Nanobody design against the UPF0102 protein CL838_01335

Target, UPF0102 protein CL838_01335 from a Crocinitomicaceae bacterium: MQNTRSIGNKGELIALNYFKSLGYTLLQKNWRVLKMEIDMILSFQENIVFVEVKYRENRYYKMAELLSISQEKRLVEAMDIYIRDNEIDCEPRFDLIFVSNQYGINKIYHFPSYIQPTL

Starting nanobody, numbered sequentially rather than by an antibody scheme: QVQLVESGGGLVQPGGSLRLSCAASGFTSDREVNGWFRQDPGKEREFVAALNVRTGSLAYADSVKGRFTISRDNAKNTLYLQMNNPKPEDTAVYYCARYIIEEFPGYPEIDVYWGQGTQVTVSS

The two are predicted to dock like this:
């Protein structure tokens, strides 16, 4: 229900349209596993791209709004389940997107490969 | 300041054709993607077509491939959507968009500008 009936997640729609305009293909939106959710899963060239989206009305992103360690861990776990269950063999990437709408102008901050396993 | 003005919408018969235009004012950049999107009331805004100005790459939604063509006149700074063989399900408000991509050392920042939209109605 939530993944097909989320109403007014403006940031997710803006981010999806951004990726589609760049030639990405949507595989899943609001994909849930156990108690975890990945906002978008896309493919592009040699990558499968997992995306977390944050939306803020009328403000810049701030570095203090980065994902917590526990959020990153859960997102990585969900990603690993998707890859295993779907037998994905292409290179994974986990991006963070911040979106704001400032007086009718959308601003997108794209952090490619933001979430990485601890080395 | 960037402004986008769509025109060319209206009523069209199935199997006919219609050409949408999007005139852009303000600065120009080769680091941008221009696109067309559409939306029915109560539904999500849907991607239709895009053109990457720097690379020349084109992208189309599967539902419009082979029927719609995106193009750009660089001298007029105008984006077009040629809609051939439209179907009733193509009825929507069509929006043009500019994605202006600024690549700094570090992370891309993207400014997105939208037009006000133009109605296309395909008669049944």
């Amino acid at each position: 229900m939530q993944n097909t009936r989320s109403i007014g997640n403006k940031g997710e729609l803006i981010a999806l349209n951004y990726f589609k305009s760049l030639g990405y293909t949507l595989l899943q939106k609001n994909w849930r596993v156990l108690k975890m959710e990945i906002d978008m899963i896309l493919s592009f060239q040699e990558n499968i791209v997992f995306v977390e989206v944050k939306y803020r009305e009328n403000r810049y992103y701030k570095m203090a709004e980065l994902l917590s360690i526990s959020q990153e861990k859960r997102l990585v776990e969900a990603m690993d389940i998707y890859i295993r269950d779907n037998e994905i063999d292409c290179e994974p990437r986990f991006d963070l997107i911040f979106v704001s709408n400032q007086y009718g102008i959308n601003k997108i901050y794209h952090f490619p490969s933001y979430i990485q396993p601890t080395l | 300041q960037v402004q986008l003005v769509e025109s060319g919408g209206g009523l069209v018969q199935p199997g006919g054709s219609l050409r949408l235009s999007c005139a852009a004012s303000g600065f120009t950049s080769d680091r941008e993607v221009n696109g067309w999107f559409r939306q029915d009331p109560g539904k999500e805004r849907e991607f239709v077509a895009a053109l990457n100005v720097r690379t020349g790459s084109l992208a189309y939604a599967d539902s419009v491939k082979g029927r719609f063509t995106i193009s750009r006149d660089n001298a007029k700074n105008t984006l077009y959507l040629q809609m051939n063989n439209p179907k009733p399900e193509d009825t929507a408000v069509y929006y043009c968009a500019r994605y202006i991509i600024e690549e700094f050392p570090g992370y891309p920042e993207i400014d997105v500008y939208w037009g006000q939209g133009t109605q296309v109605t395909v008669s049944s």

All structures and outcomes here come from computed predictions, and no affinity has been measured.

The first variant, V33Y, ranks lower than the starting nanobody. Binder V33, in CDR1, rests against S21 on a helix of the target. With tyrosine there, the prediction no longer settles on a reliable binding arrangement. A small side chain lying close to a helix may simply leave no room for an aromatic ring. The starting sequence remains the working design, against which each variant is compared.

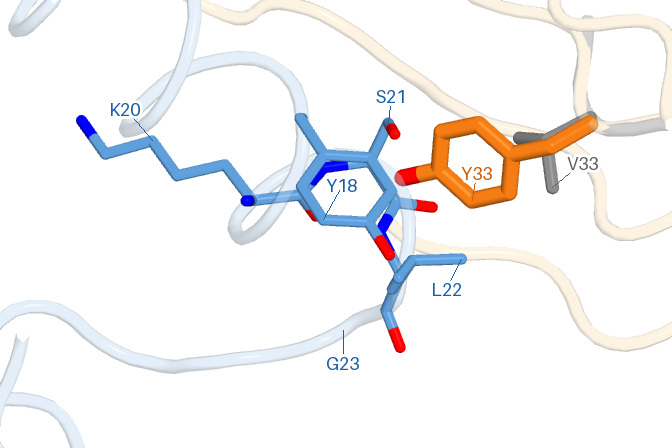
V33Y laid onto the earlier pose near target K20, S21 and L22, with the old side chain gray, the new one orange and target residues blue. Dashes in these pictures mark polar contacts in a single prediction; only those that persist from model to model count as bonds in the text.

Y99A, in CDR3, comes out far behind in the prediction. The binder's Y99 lies against target Y18, an aromatic pairing that can bury a good deal of surface. Alanine removes the whole ring, and the complex becomes uncertain. The likely lesson is that this part of the helix needs a substantial side chain to cover it, although the ring could also be supporting the binder's own loop.

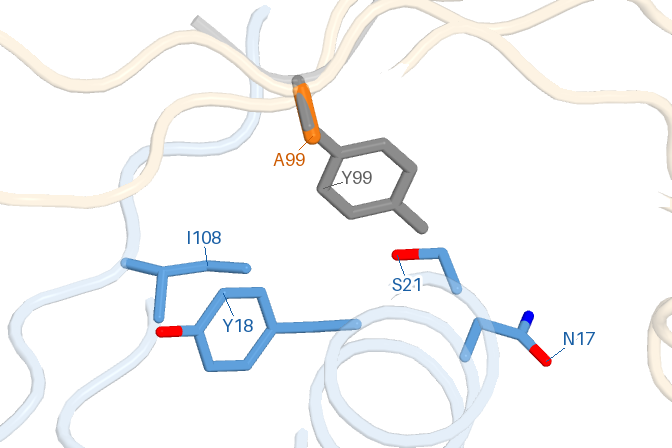
Y99A laid onto the earlier pose, with target N17, Y18, S21 and I108.

The CDR3 swap D111L is predicted to be very damaging. Binder D111 lies alongside K107, on a target strand, and forms a salt bridge with it. Leucine is similar in size and branching but has no charge to offer the lysine, and the variant cannot be placed on the target with confidence. This suggests that the charge pair matters more than the surface aspartate fills.

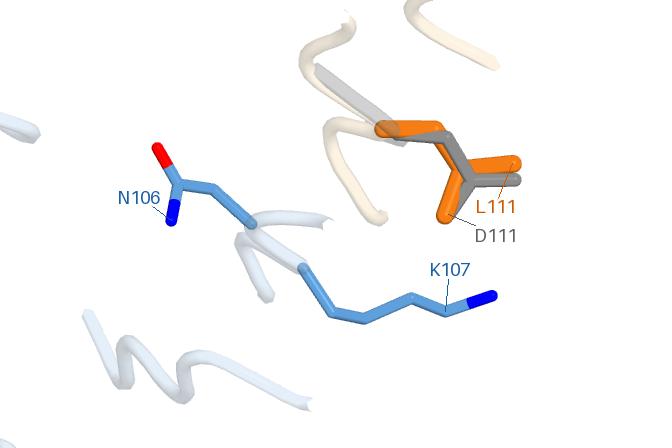
D111L laid onto the earlier pose, beside target N106 and K107.

With Y107R, predicted binding is sharply reduced. The binder's Y107, in CDR3, sits against target F111 and P112, where a strand gives way to a loop. Both offer nonpolar rings that suit a flat aromatic partner. Arginine brings a flexible chain and a positive charge to that patch, a plausible reason why no dependable complex emerges.

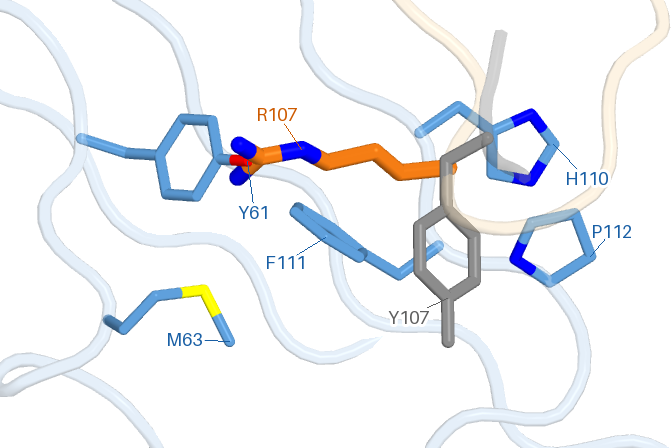
Y107R laid onto the earlier pose, with target H110, F111 and P112 among the residues drawn.

A50R, in CDR2, ranks far lower than the working design. Like V33, binder A50 meets target S21, and it does so with only a methyl group. The arginine variant has no well-defined position on the target. Crowding is the simplest inference, and the positive charge of nearby target K20 may make arginine less welcome still.

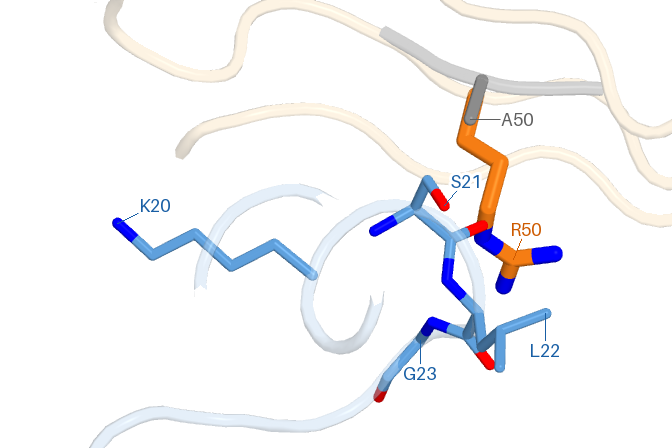
A50R laid onto the earlier pose, facing target K20, S21, L22 and G23.

The double swap Y99E+Y107W is predicted to bind much more weakly. It replaces the binder ring on target Y18 with an acid and enlarges the one on target F111 and P112, leaving the binding mode unresolved. Since removing the Y99 ring was already costly, the glutamate could account for the loss. Tryptophan at binder position 107 cannot be judged separately here.

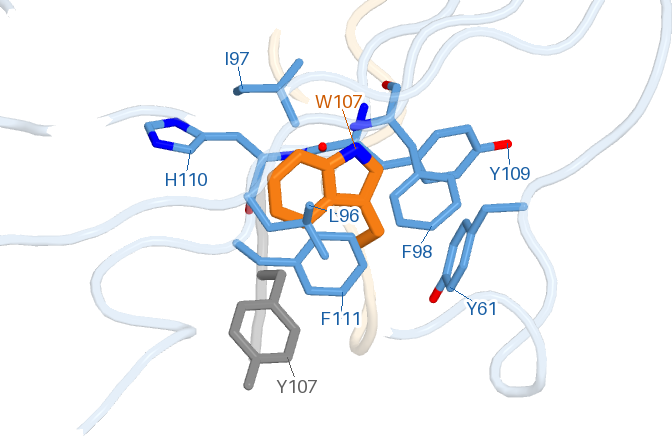
The Y107W part of the variant laid onto the earlier pose, near target Y109, H110 and F111.

D111Y falls well behind in the prediction. Tyrosine can in principle lay its ring along a lysine side chain, but it cannot reproduce the salt bridge from binder D111 to target K107, and the model finds no convincing placement. An aromatic and an aliphatic replacement thus fare alike, which points to the missing carboxylate as the common cause.

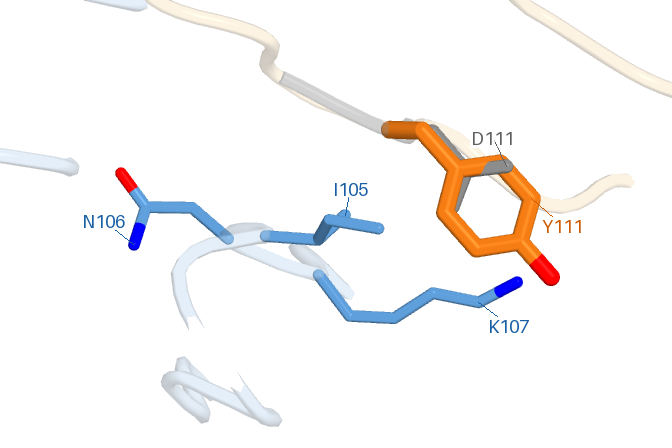
D111Y laid onto the earlier pose, with target I105, N106 and K107.

E109V, also in CDR3, comes out far ahead in the prediction. Binder E109 forms its own salt bridge with target K107 and touches target Y109. Valine gives up that bridge and makes nonpolar contact with both residues. Binder D111 stops lying against the lysine's side chain but keeps its salt bridge to it.

One acid therefore seems enough for this lysine. Valine suits the hydrocarbon stem of a lysine and the ring of a tyrosine, and its branched shape favors an extended backbone. That may help here, since the binder residues on either side form backbone hydrogen bonds with the target strand. E109V is carried forward into the working design.

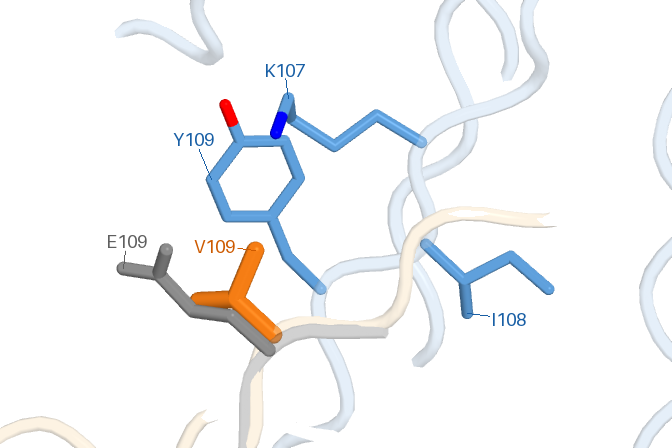
E109V beside target K107, I108 and Y109.

Against this new working design, D111E+Y113S ranks much lower. Binder E111 keeps the negative charge but loses the salt bridge, only grazing target N106 and K107. Binder Y113 had covered target I105, whereas serine holds no consistent contact. The loss also spreads along CDR3, as binder V109 parts from target K107 and binder V112 from target I108. Glutamate's extra length may misplace the charge, but its share of the damage cannot be separated from that of the missing ring.

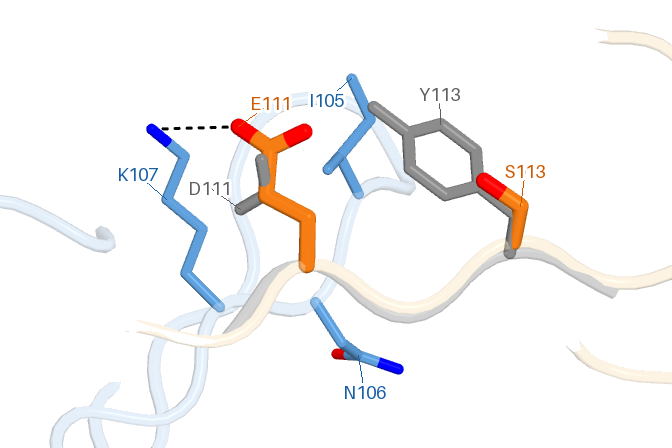
D111E+Y113S with target I105, N106 and K107.

A50L+A59S, a pair of CDR2 swaps, is predicted to be highly damaging. Binder A50 contacts target S21, while binder A59 only brushes target K20, S21 and G23. After both changes, the model cannot dock the nanobody reliably. Leucine crowding the helix would agree with the A50R result, though the serine may contribute too.

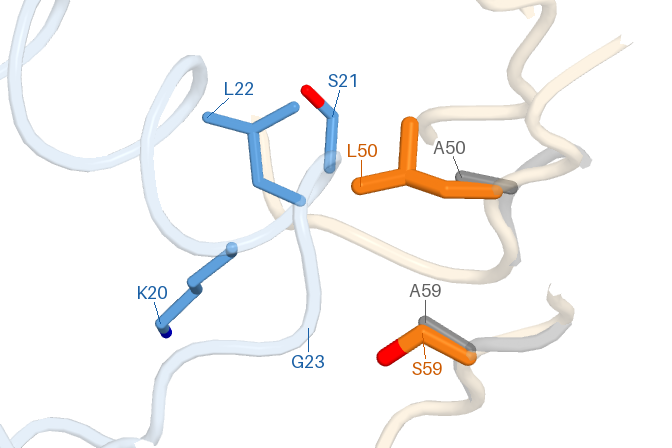
A50L+A59S laid onto the earlier pose, opposite target K20, S21, L22 and G23.

For Y107A, predicted binding is reduced. In the working design, binder Y107 rests on target F111, and alanine still reaches that residue. The contacts that disappear belong to its neighbors: binder P108 leaves target P112, and binder V109 leaves target K107. The tyrosine may therefore help position this stretch of CDR3 as well as making its own contact.

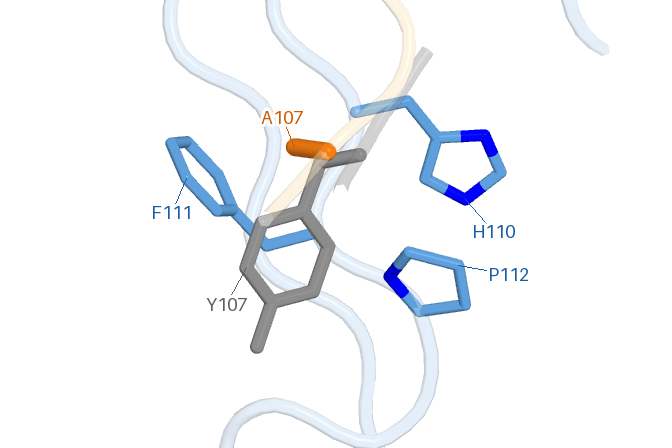
Y107A next to target H110, F111 and P112.

V112M ranks lower than the working design. Binder V112, in CDR3, touches target I108 and makes a backbone hydrogen bond with target N106. Methionine reaches further, touching target I14, N106 and I108, but the hydrogen bond is gone. Fitting the longer side chain probably pulls the backbone away from the strand, and the extra surface does not appear to make up for it.

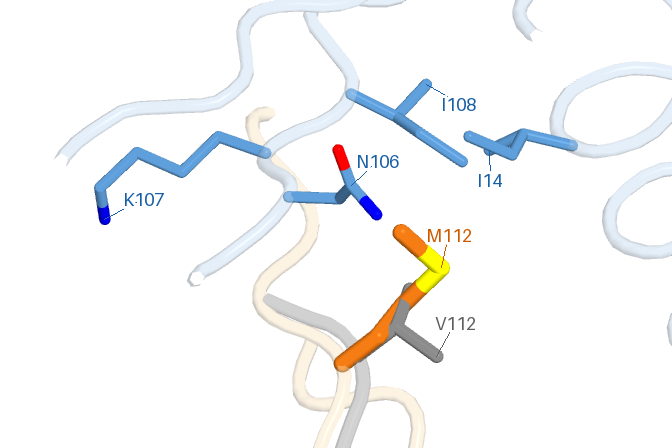
V112M among target I14, N106, K107 and I108.

The variant Y107M is predicted to bind far more weakly. Methionine at this binder position touches target F111 just as tyrosine does, so the contacts do not explain the drop, or why it exceeds that for alanine. Being nonpolar and reaching F111 is evidently not enough in these models. Something more particular to tyrosine, perhaps its rigid ring, seems to be needed.

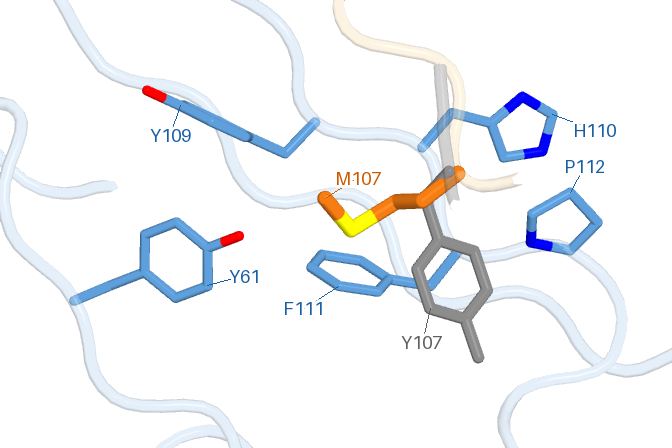
Y107M with target Y109, H110, F111 and P112 among the residues drawn.

A50P+P108K comes out a long way behind in the prediction. In the working design, binder A50 sits on target S21, and binder P108, in CDR3, lies against target H110 and P112 while hydrogen bonding to the H110 backbone. The variant yields no trustworthy complex. Proline could distort the binder's CDR2 strand, and lysine puts a charge against two target rings, so either swap might be responsible.

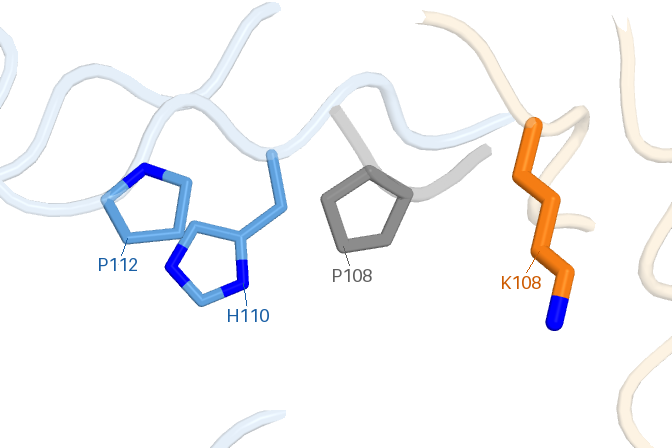
The P108K part of the variant laid onto the earlier pose, near target H110 and P112.

With D111V, predicted binding is greatly reduced. The salt bridge to target K107 is lost and the nanobody adopts a different pose, in which binder V111 touches target P112. The acid-to-valine swap favored at binder position 109 thus does not transfer two residues along. D111 is now the only acid paired with the lysine, and it probably helps hold CDR3 in register with the strand.

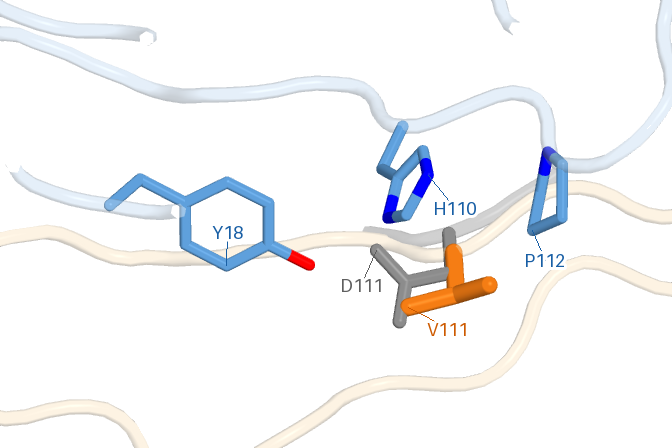
D111V with the old binder laid onto the new pose, showing target Y18, H110 and P112.

The CDR3 pair P108F+I110V ranks higher than the working design. Binder F108 keeps the contacts that proline made with target H110 and P112, including the backbone hydrogen bond to H110. Binder V110 keeps isoleucine's contact with target Y18 and its backbone hydrogen bond to target I108, but no longer presses against the I108 side chain.

No new partner appears at either position, so the contacts alone do not account for the gain. Phenylalanine may cover the histidine and proline rings more fully, and valine may fit more easily while still favoring a strand. Neither swap is tested alone, so the credit belongs to the pair, and both join the working design.

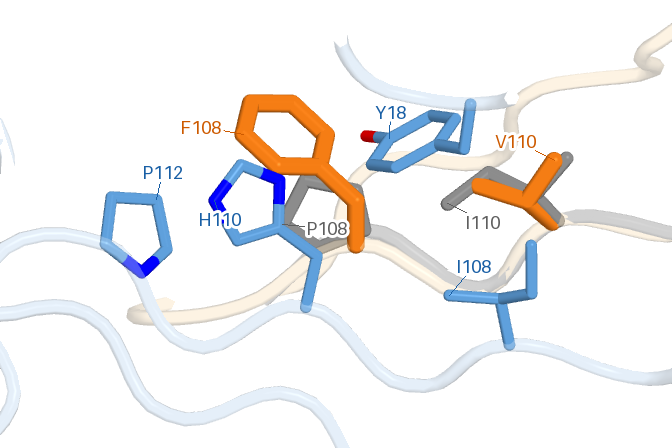
P108F+I110V with target Y18, I108, H110 and P112.

G106V+Y107F ranks far below the updated working design. Binder G106, in CDR3, only skims target F111 and P112, while binder Y107 lies on F111. With both swapped, the predicted arrangement becomes unreliable. Glycine allows backbone turns that valine resists, so the loop may lose its shape. The tyrosine hydroxyl is removed at the same time, however, and the two effects cannot be told apart.

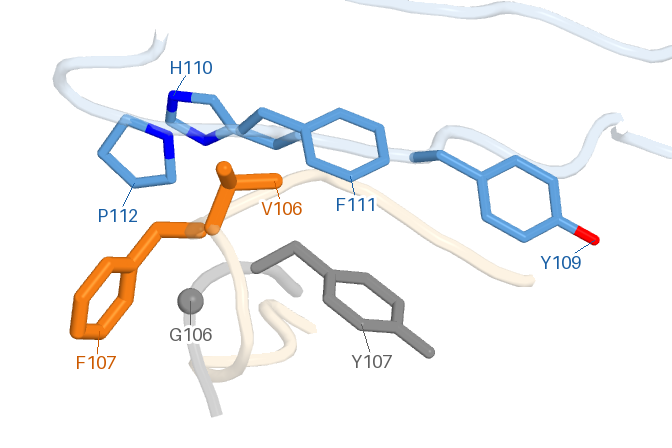
G106V+Y107F laid onto the earlier pose, with target Y109, H110, F111 and P112.

The best design overall carries P108F+E109V+I110V. It ranks far higher than the starting nanobody, and its interface is predicted with confidence.

Final sequence: QVQLVESGGGLVQPGGSLRLSCAASGFTSDREVNGWFRQDPGKEREFVAALNVRTGSLAYADSVKGRFTISRDNAKNTLYLQMNNPKPEDTAVYYCARYIIEEFPGYFVVDVYWGQGTQVTVSS

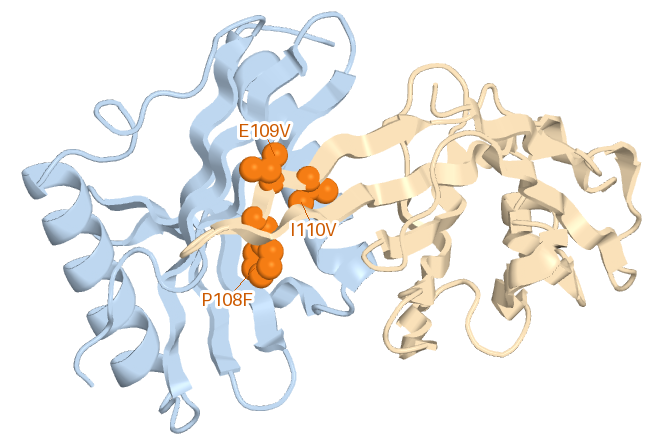
The whole final complex, with the target pale blue, the binder pale orange and the side chains that differ from the start as orange spheres.

The predictions favor a binder whose CDR3 runs along the target strand, with backbone hydrogen bonds from binder positions 108, 110 and 112 to target H110, I108 and N106. The preferred side chains are phenylalanine at 108 together with valine at 110, valine at 109 against target K107 and Y109, and valine rather than the longer methionine at 112. Binder position 111 favors aspartate for its salt bridge to target K107. Binder Y107 is best kept on target F111, with the adjacent G106 left alone as a precaution.

On the target helix, the predictions favor the ring of binder Y99 against Y18 and small side chains at binder positions 33 and 50 against S21. The binder's framework adds E44 on target L13, F37 on target N17 and F47 on target K20 and S21, though none of these is varied here. The changes to avoid are adding bulk opposite target S21, removing either of the binder's tyrosines at 99 and 107, replacing binder D111, and gaining side-chain contact at the cost of a backbone hydrogen bond.